Designing a nanobody against YabP

The target was sporulation protein YabP from a Bacillota bacterium: MLDDRKRVSTPFQHKLTITEREAVVVDGVNNVESFDDQEVILETTSGMLILHGREFHIKQLNLDQGNLIIEGYVMGLEYAEEMGKKARGFLERLFK

The starting nanobody, numbered sequentially along its chain: QVQLVESGGGSVQAGGSLRLSCAASGSTSSILLMGWFRQAPGKEREGVAALDPLLGKTYYANSVKGRFTVSLDNAKNTVYLQMNSLKPEDTALYYCAASTELSAGRLKPSLYNYWGQGTQVTVSA

Computed backbone of the complex, before any changes:
């Protein structure tokens, strides 16, 4: 598989480290649901994480280890229970 | 390490089509972005098309939009560039490139870590 999106549930502890609001290291990442330069949405072992900011740049992603390194200016973050793109299977369950 | 091997270049008349292939091998699991670049004599290397497999998005230079299509065959670890309605201005050395990073500048050569050796495309009037 060259660059297929991987949905691997990891047992790793979720940790979020923000240094100077310019560097973000995330552990316990199961998947990247969405990415642009102003918003990053991650599935983590502790829920869906939404980062808001500017000039986001993924420097490294290792889904086997559940590790993600992002540079960019962080303006906010929030945790949410479920998000739309992961909800494809969720929507199918609702219509059963 | 990632190796990229291009094929499919050649000569074609204006209006014709070519399909370039780029086979990726090695440690491909770290690749977040695949791109096609070109360089004509006397010009800077420029981005042509890029594919973000993580998010399933494609990007095109304005000069090729609607004529070129980038696609991925995951089973073969191969990225394609389908070039239709070719023009003499498309004549260039075409490079496949890969990146282990992802940013808004998806068509910028500086984002890319790995490069193929290039395949020549020549379009005659």
């Amino acid at each position: 598989m060259l660059d297929d999106r991987k949905r691997v549930s990891t047992p790793f502890q979720h940790k979020l480290t923000i240094t100077e609001r310019e560097a973000v290291v995330v552990d316990g990442v199961n998947n990247v649901e969405s990415f642009d330069d102003q918003e990053v949405i991650l599935e983590t072992t502790s829920g869906m994480l939404i980062l808001h900011g500017r000039e986001f740049h993924i420097k490294q992603l290792n889904l086997d280890q559940g590790n993600l390194i992002i540079e960019g200016y962080v303006m906010g973050l929030e945790y949410a229970e479920e998000m739309g793109k992961k909800a494809r299977g969720f929507l199918e369950r609702l219509f059963k | 390490q990632v190796q990229l091997v291009e094929s499919g270049g050649g000569s074609v008349q204006a209006g014709g089509s070519l399909r370039l292939s780029c086979a990726a091998s090695g440690s491909t699991s770290s690749i977040l972005l695949m791109g096609w670049f070109r360089q004509a004599p006397g010009k800077e290397r420029e981005g042509v098309a890029a594919l973000d497999p993580l998010l399933g998005k494609t990007y095109y230079a304005n000069s090729v939009k609607g004529r070129f299509t980038v696609s991925l065959d995951n089973a073969k670890n191969t990225v394609y560039l389908q070039m239709n309605s070719l023009k003499p201005e498309d004549t260039a050395l075409y490079y496949c490139a890969a990146s282990t990073e992802l940013s808004a500048g998806r068509l910028k050569p500086s984002l890319y870590n790995y490069w193929g050796q290039g395949t020549q495309v020549t379009v005659s009037a």

All structures and effects on binding described here came from computation, not experiment.

The L55N+K57Y variant probably bound far less strongly than the starting design, which served as the first baseline. In the binder's CDR2, Leu55 had rested against target Ser34 and Phe35, while Lys57 only grazed Phe35. The variant could not be placed reliably on the target. Polar asparagine may have suited the aromatic ring poorly, but either mutation could have been responsible.

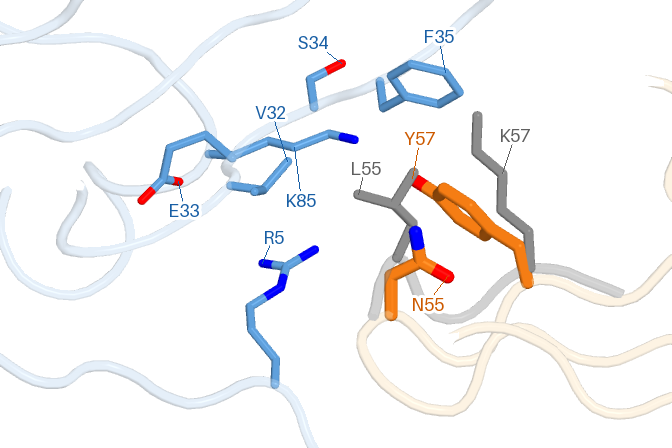
L55N+K57Y overlaid on the baseline pose near target Ser34 and Phe35, with old side chains gray, new ones orange and target residues blue. Dashes in these pictures mark polar contacts in a single prediction; the text goes by what most predictions agree on, which may be fewer bonds.

Variant L102Q+S103A showed a large predicted loss in affinity. In CDR3, Leu102 had contacted target Phe35 and Ile58 and formed a backbone-to-backbone hydrogen bond with Ile58, while Ser103 touched target His57. No dependable binding mode remained. Glutamine retains the backbone groups but brings a polar amide to a hydrophobic patch, one plausible cost alongside the loss of the serine hydroxyl.

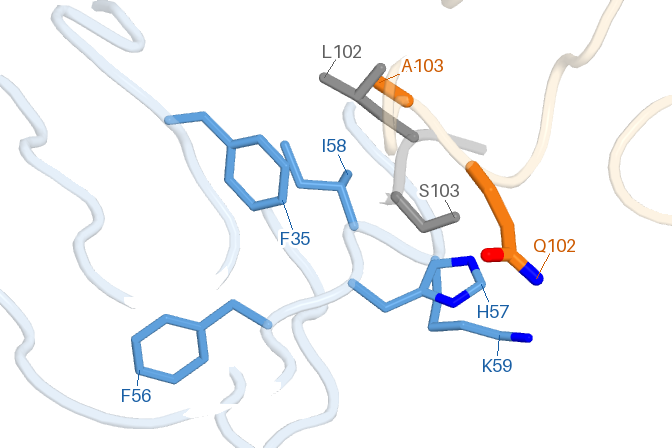
L102Q+S103A overlaid on the baseline pose, with target Phe35, His57 and Ile58.

With L55I+A104P, the binder likely ranked far below the baseline. Leu55 had lain against target Ser34 and Phe35, and CDR3 Ala104 against target Asp37; the variant's position was uncertain. Isoleucine branches closer to the backbone than leucine, and proline restricts the backbone itself, so either might have disturbed the fit.

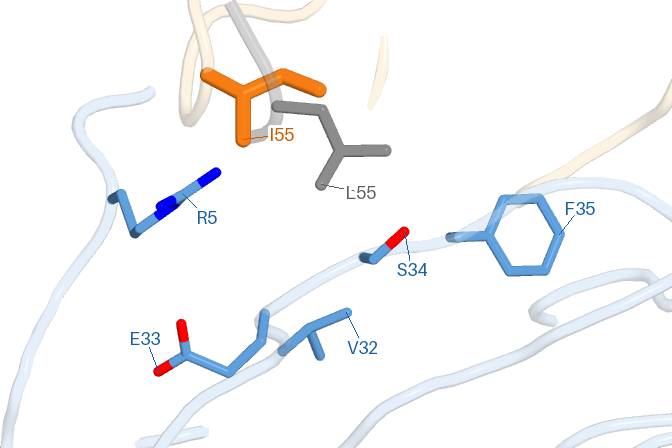
L55I overlaid on the baseline pose, with target Val32, Ser34 and Phe35.

With S29K, the predicted affinity rose. Ser29 in CDR1 had made no lasting contact, whereas Lys29 reached target Met1 and formed a salt bridge with target Asp64. Lysine's long hydrocarbon stem and charged tip apparently suited this pair of hydrophobic and acidic neighbors. The variant became the baseline.

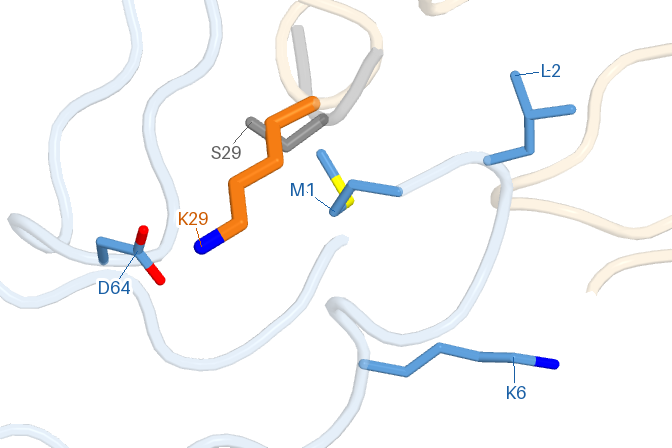
S29K with target Met1, Leu2, Lys6 and Asp64.

The T28V+M34I+E101K variant probably bound much more weakly, and it had no reliable pose. In CDR1, Thr28 had hydrogen-bonded to the backbone of target Met1, and Met34 had touched target Leu2. In CDR3, Glu101 had made a hydrogen bond to target His57 and a salt bridge with target Lys59. Valine lacks threonine's hydroxyl, and Lys101 would face a like charge, so there was more than one possible cause.

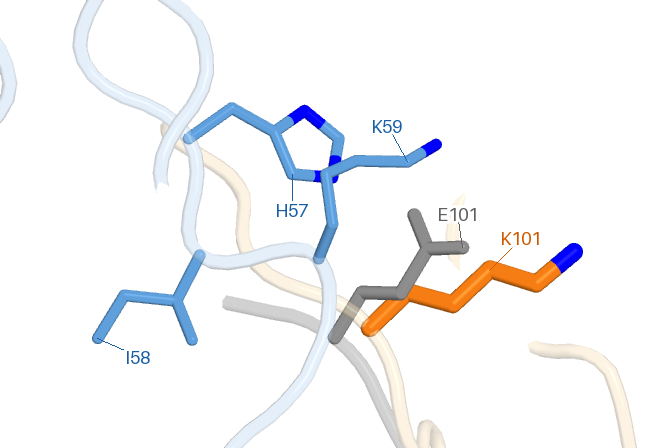
E101K overlaid on the baseline pose, with target His57, Ile58 and Lys59.

Variant T28Y+L32S suffered a steep drop in computed affinity, with no trustworthy placement. Tyrosine carries its hydroxyl much farther out than threonine and may have been unable to keep the bond to the target's Met1 backbone. Serine, meanwhile, removed the hydrophobic bulk that CDR1 Leu32 had set against target Ile58 and Leu61.

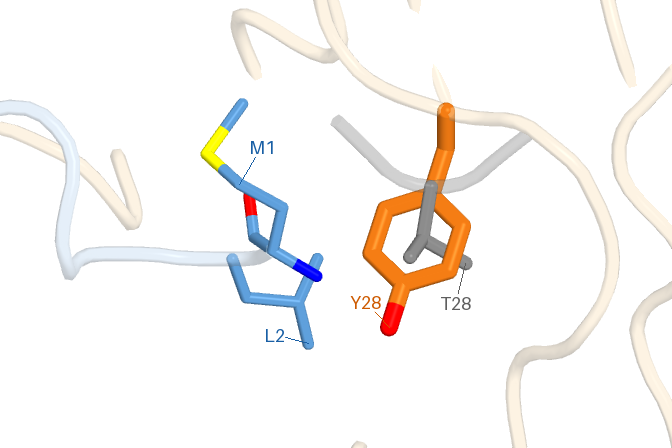
T28Y overlaid on the baseline pose, with target Met1 and Leu2.

With L54S+R106I, the binder likely fell well behind the baseline. CDR2 Leu54 had nestled among target Arg5, Val32 and Leu61, while CDR3 Arg106 only brushed target Phe35. The variant found no clear pose. A small polar serine could have left that largely hydrophobic site unfilled, although the arginine's part was not tested separately.

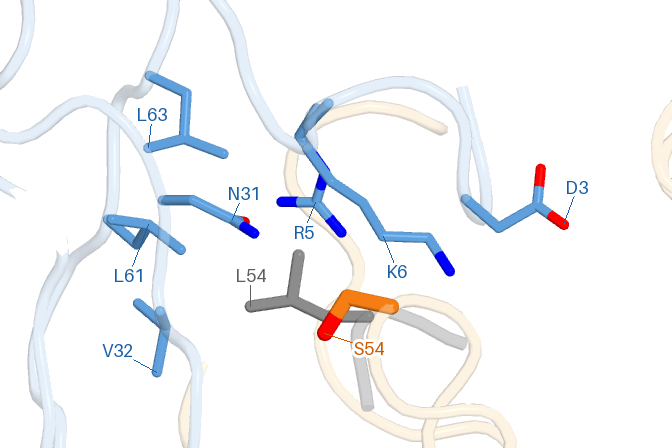
L54S overlaid on the baseline pose, with target Arg5, Val32 and Leu61.

With L55I+A104S, the predicted affinity fell. Ile55 made only glancing contact with target Val32 and Phe35, where leucine had sat firmly against Ser34 and Phe35. Ser104 kept alanine's contact with target Asp37. Binder Leu54 gained target Leu63, but binder Ile31, Met34 and Leu72 all lost target Leu2, suggesting a looser hold on the target's N-terminus.

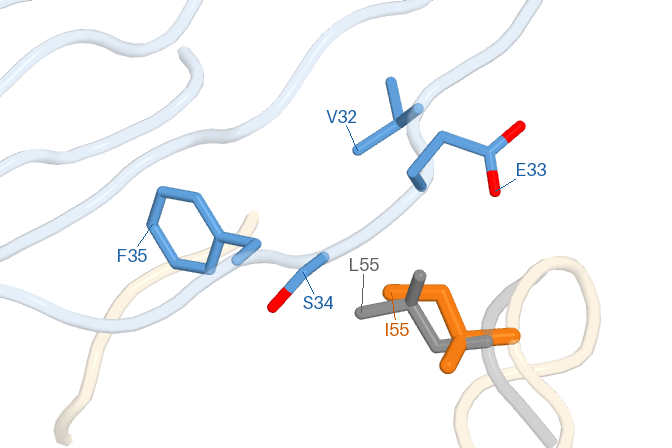
L55I with target Val32, Glu33, Ser34 and Phe35.

The L32K+R106E variant probably bound far more weakly and could not be positioned with confidence. Lysine put a charge where Leu32 had met hydrophobic target Ile58 and Leu61, and burying a charge is usually costly. Glutamate also reversed the charge at binder position 106, which had lightly touched target Phe35, so the blame could not be divided.

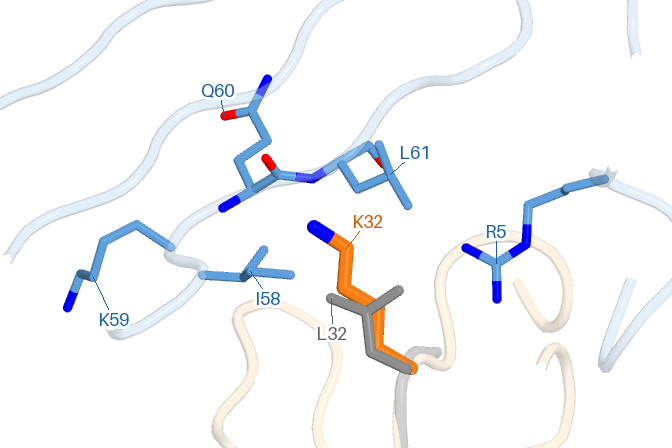
L32K overlaid on the baseline pose, with target Ile58, Lys59 and Leu61.

Variant L55I, on its own, gave a large predicted loss in affinity. Leucine's contacts with target Ser34 and Phe35 gave way to an unreliable pose. The two side chains are equal in size, so shape was the likely problem in this background. The milder loss with L55I+A104S implied that Ser104 had partly compensated.

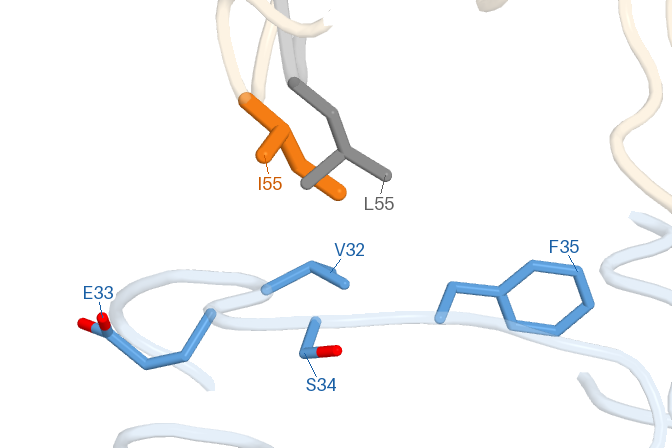
L55I with target Val32, Glu33, Ser34 and Phe35.

With M34V+L55I+A104S, the binder likely ranked alongside the baseline, which was retained. Val34 lacked methionine's contact with target Leu2, Ile55 held target Ser34 but not Phe35, and Ser104 stayed against target Asp37. Binder Glu101 also lost its close packing with target His57. Adding M34V had thus offset the remaining penalty of L55I+A104S, for reasons the contacts did not reveal.

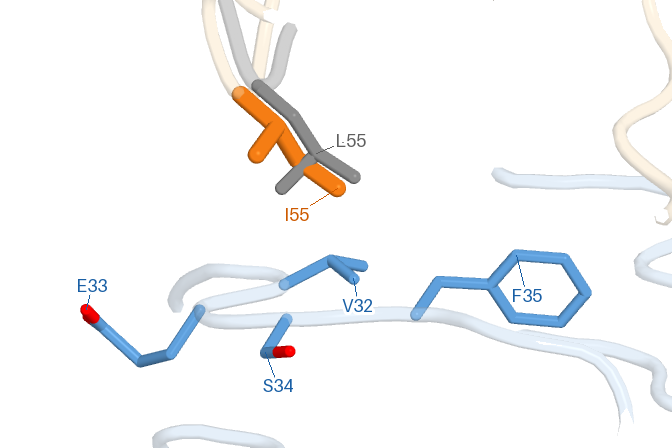
L55I with target Val32, Glu33, Ser34 and Phe35.

With S30G+M34V+A104S, the predicted affinity increased. Ser30 in CDR1 had had no steady partner, but the backbone of Gly30 hydrogen-bonded to target Asp4, perhaps helped by glycine's flexibility. Val34 only skimmed target Leu2, and Ser104 remained beside target Asp37. Binder Ala24 and Thr28 gained contact with Leu2 as binder Ile31 lost its grip there. No single mutation could be credited, and all three entered the baseline.

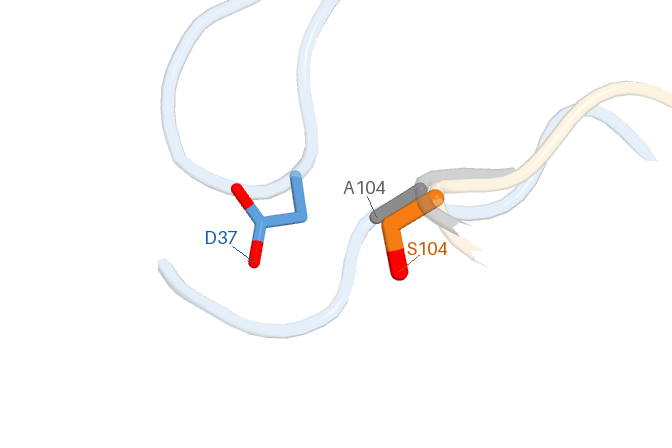
A104S beside target Asp37.

The E101Y variant probably bound much less strongly, with no credible pose. Glu101 had supplied the hydrogen bond to target His57 and the salt bridge to target Lys59. Tyrosine can form hydrogen bonds but is bulky and uncharged, so this lone mutation suggested that the site favored a carboxylate.

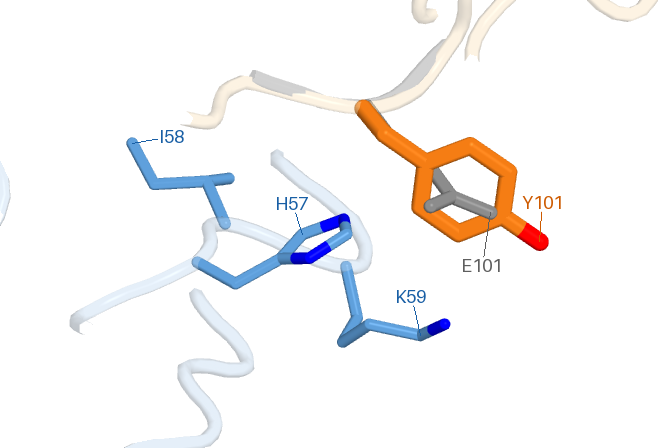
E101Y overlaid on the baseline pose, with target His57, Ile58 and Lys59.

Variant P53M+E101Y+S104Q also showed a large computed loss in affinity and no settled placement. CDR2 Pro53 had touched target Leu2 and Asp3 and hydrogen-bonded through its backbone to target Arg5, while Ser104 had met target Asp37. Because E101Y alone had been so damaging, this candidate showed only that the two longer side chains did not rescue it.

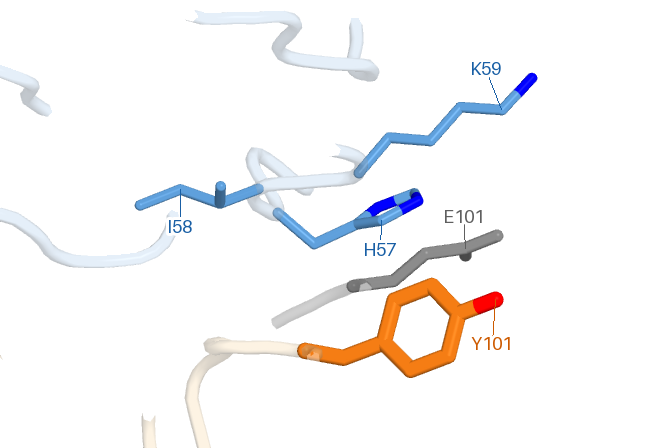
E101Y with target His57, Ile58 and Lys59.

With I31L+L32I+L54E, the binder likely ranked far beneath the baseline, and its pose was undetermined. Ile31 had been in faint contact with target Leu2, and Leu32 had covered target Ile58 and Leu61. Leu54 had lain against target Arg5 and Val32, with a backbone hydrogen bond to Arg5. Glutamate might have paired with that arginine, but a charge beside Val32, or the altered branching in CDR1, may have cost more.

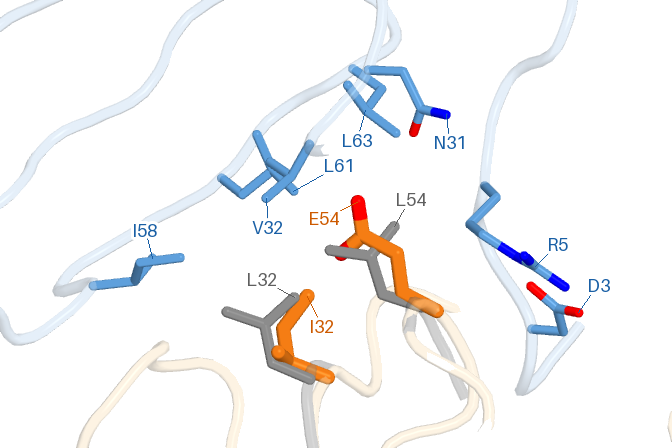
L54E and L32I overlaid on the baseline pose, with target Arg5, Val32, Ile58 and Leu61.

With D52E+L55I, the predicted affinity went up. Neither aspartate nor glutamate at CDR2 position 52 steadily contacted the target. Leu55 had by now been touching target Val32 and Phe35, and Ile55 kept both while adding Ser34. Binder Ile31 regained target Leu2 and binder Leu54 reached target Asp4 and Leu63, although binder Pro53 lost target Asp3 and Glu101 lay less closely against target His57. Isoleucine's fit seemed to depend on the surrounding sequence, with Glu52 possibly acting indirectly. Both mutations were carried forward.

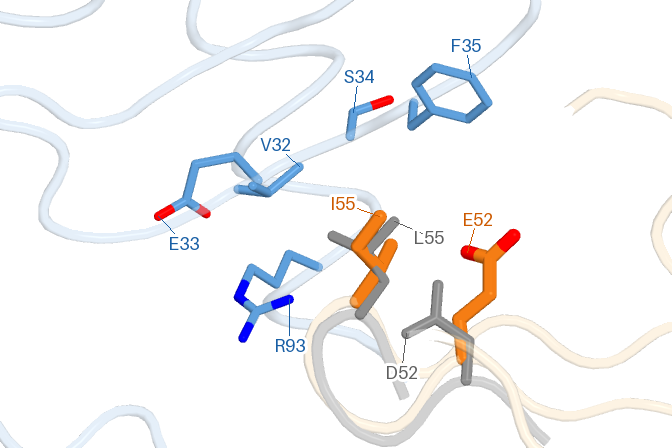
D52E+L55I with target Val32, Ser34, Phe35 and Arg93.

The L54A+L102F+S104P variant probably bound far less strongly and lacked a reliable pose. Alanine removed most of the side chain with which Leu54 had contacted target Asp3, Asp4, Arg5 and Leu63. Phenylalanine may have crowded the place Leu102 occupied by target Phe35 and Ile58, and proline may have strained the loop beside target Asp37. These effects could not be separated.

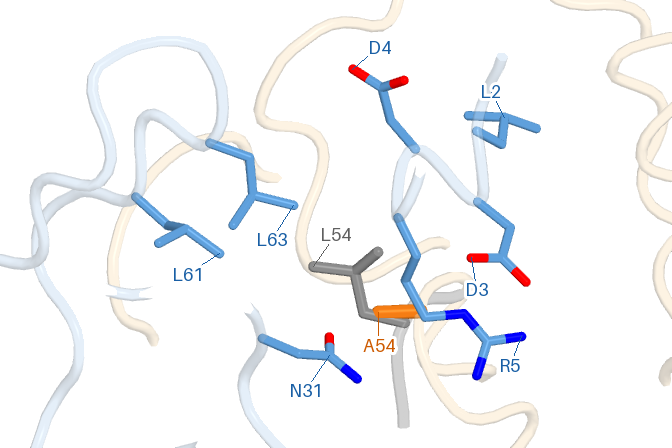
L54A overlaid on the baseline pose, with target Asp3, Asp4, Arg5 and Leu63.

The best design carried S29K+S30G+M34V+D52E+L55I+A104S and was predicted to bind far better than the start, with a confidently modelled interface: QVQLVESGGGSVQAGGSLRLSCAASGSTKGILLVGWFRQAPGKEREGVAALEPLIGKTYYANSVKGRFTVSLDNAKNTVYLQMNSLKPEDTALYYCAASTELSSGRLKPSLYNYWGQGTQVTVSA

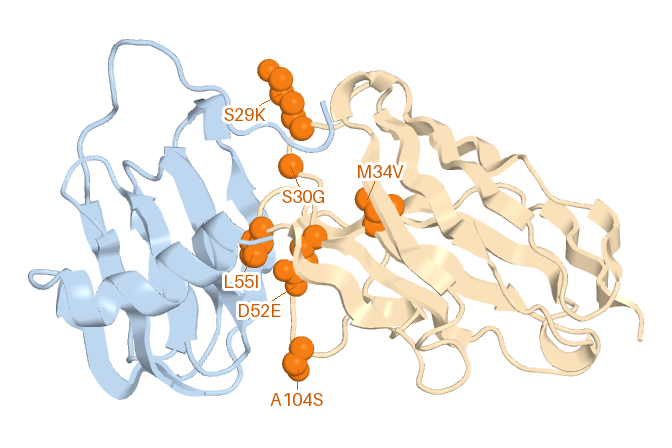
The final complex, with the target pale blue, the binder pale orange and side chains that differ from the start as orange spheres.

Overall, the predictions favored a hydrophobic center: binder Leu32 against target Ile58 and Leu61, Leu102 against target Phe35 and Ile58, Leu54 between target Arg5 and Leu63, and an aliphatic residue at binder position 55 over target Val32, Ser34 and Phe35. Isoleucine served there only in the company of other mutations. Around this center they favored complementary charges, with binder Glu101 facing target His57 and Lys59 and binder Lys29 facing target Asp64, and a small residue at binder position 104 beside target Asp37. In the final model, target Met1 and Leu2 were held by binder Thr28 and its neighbors, including framework Asn74 and Asn77, which hydrogen-bonded to the target's N-terminal backbone.

The predictions argued most directly against giving up the acid at binder position 101. Replacing Thr28, placing proline at 104, or making the central leucines smaller, polar, charged or aromatic also looked best avoided, though those changes were seen only in combinations.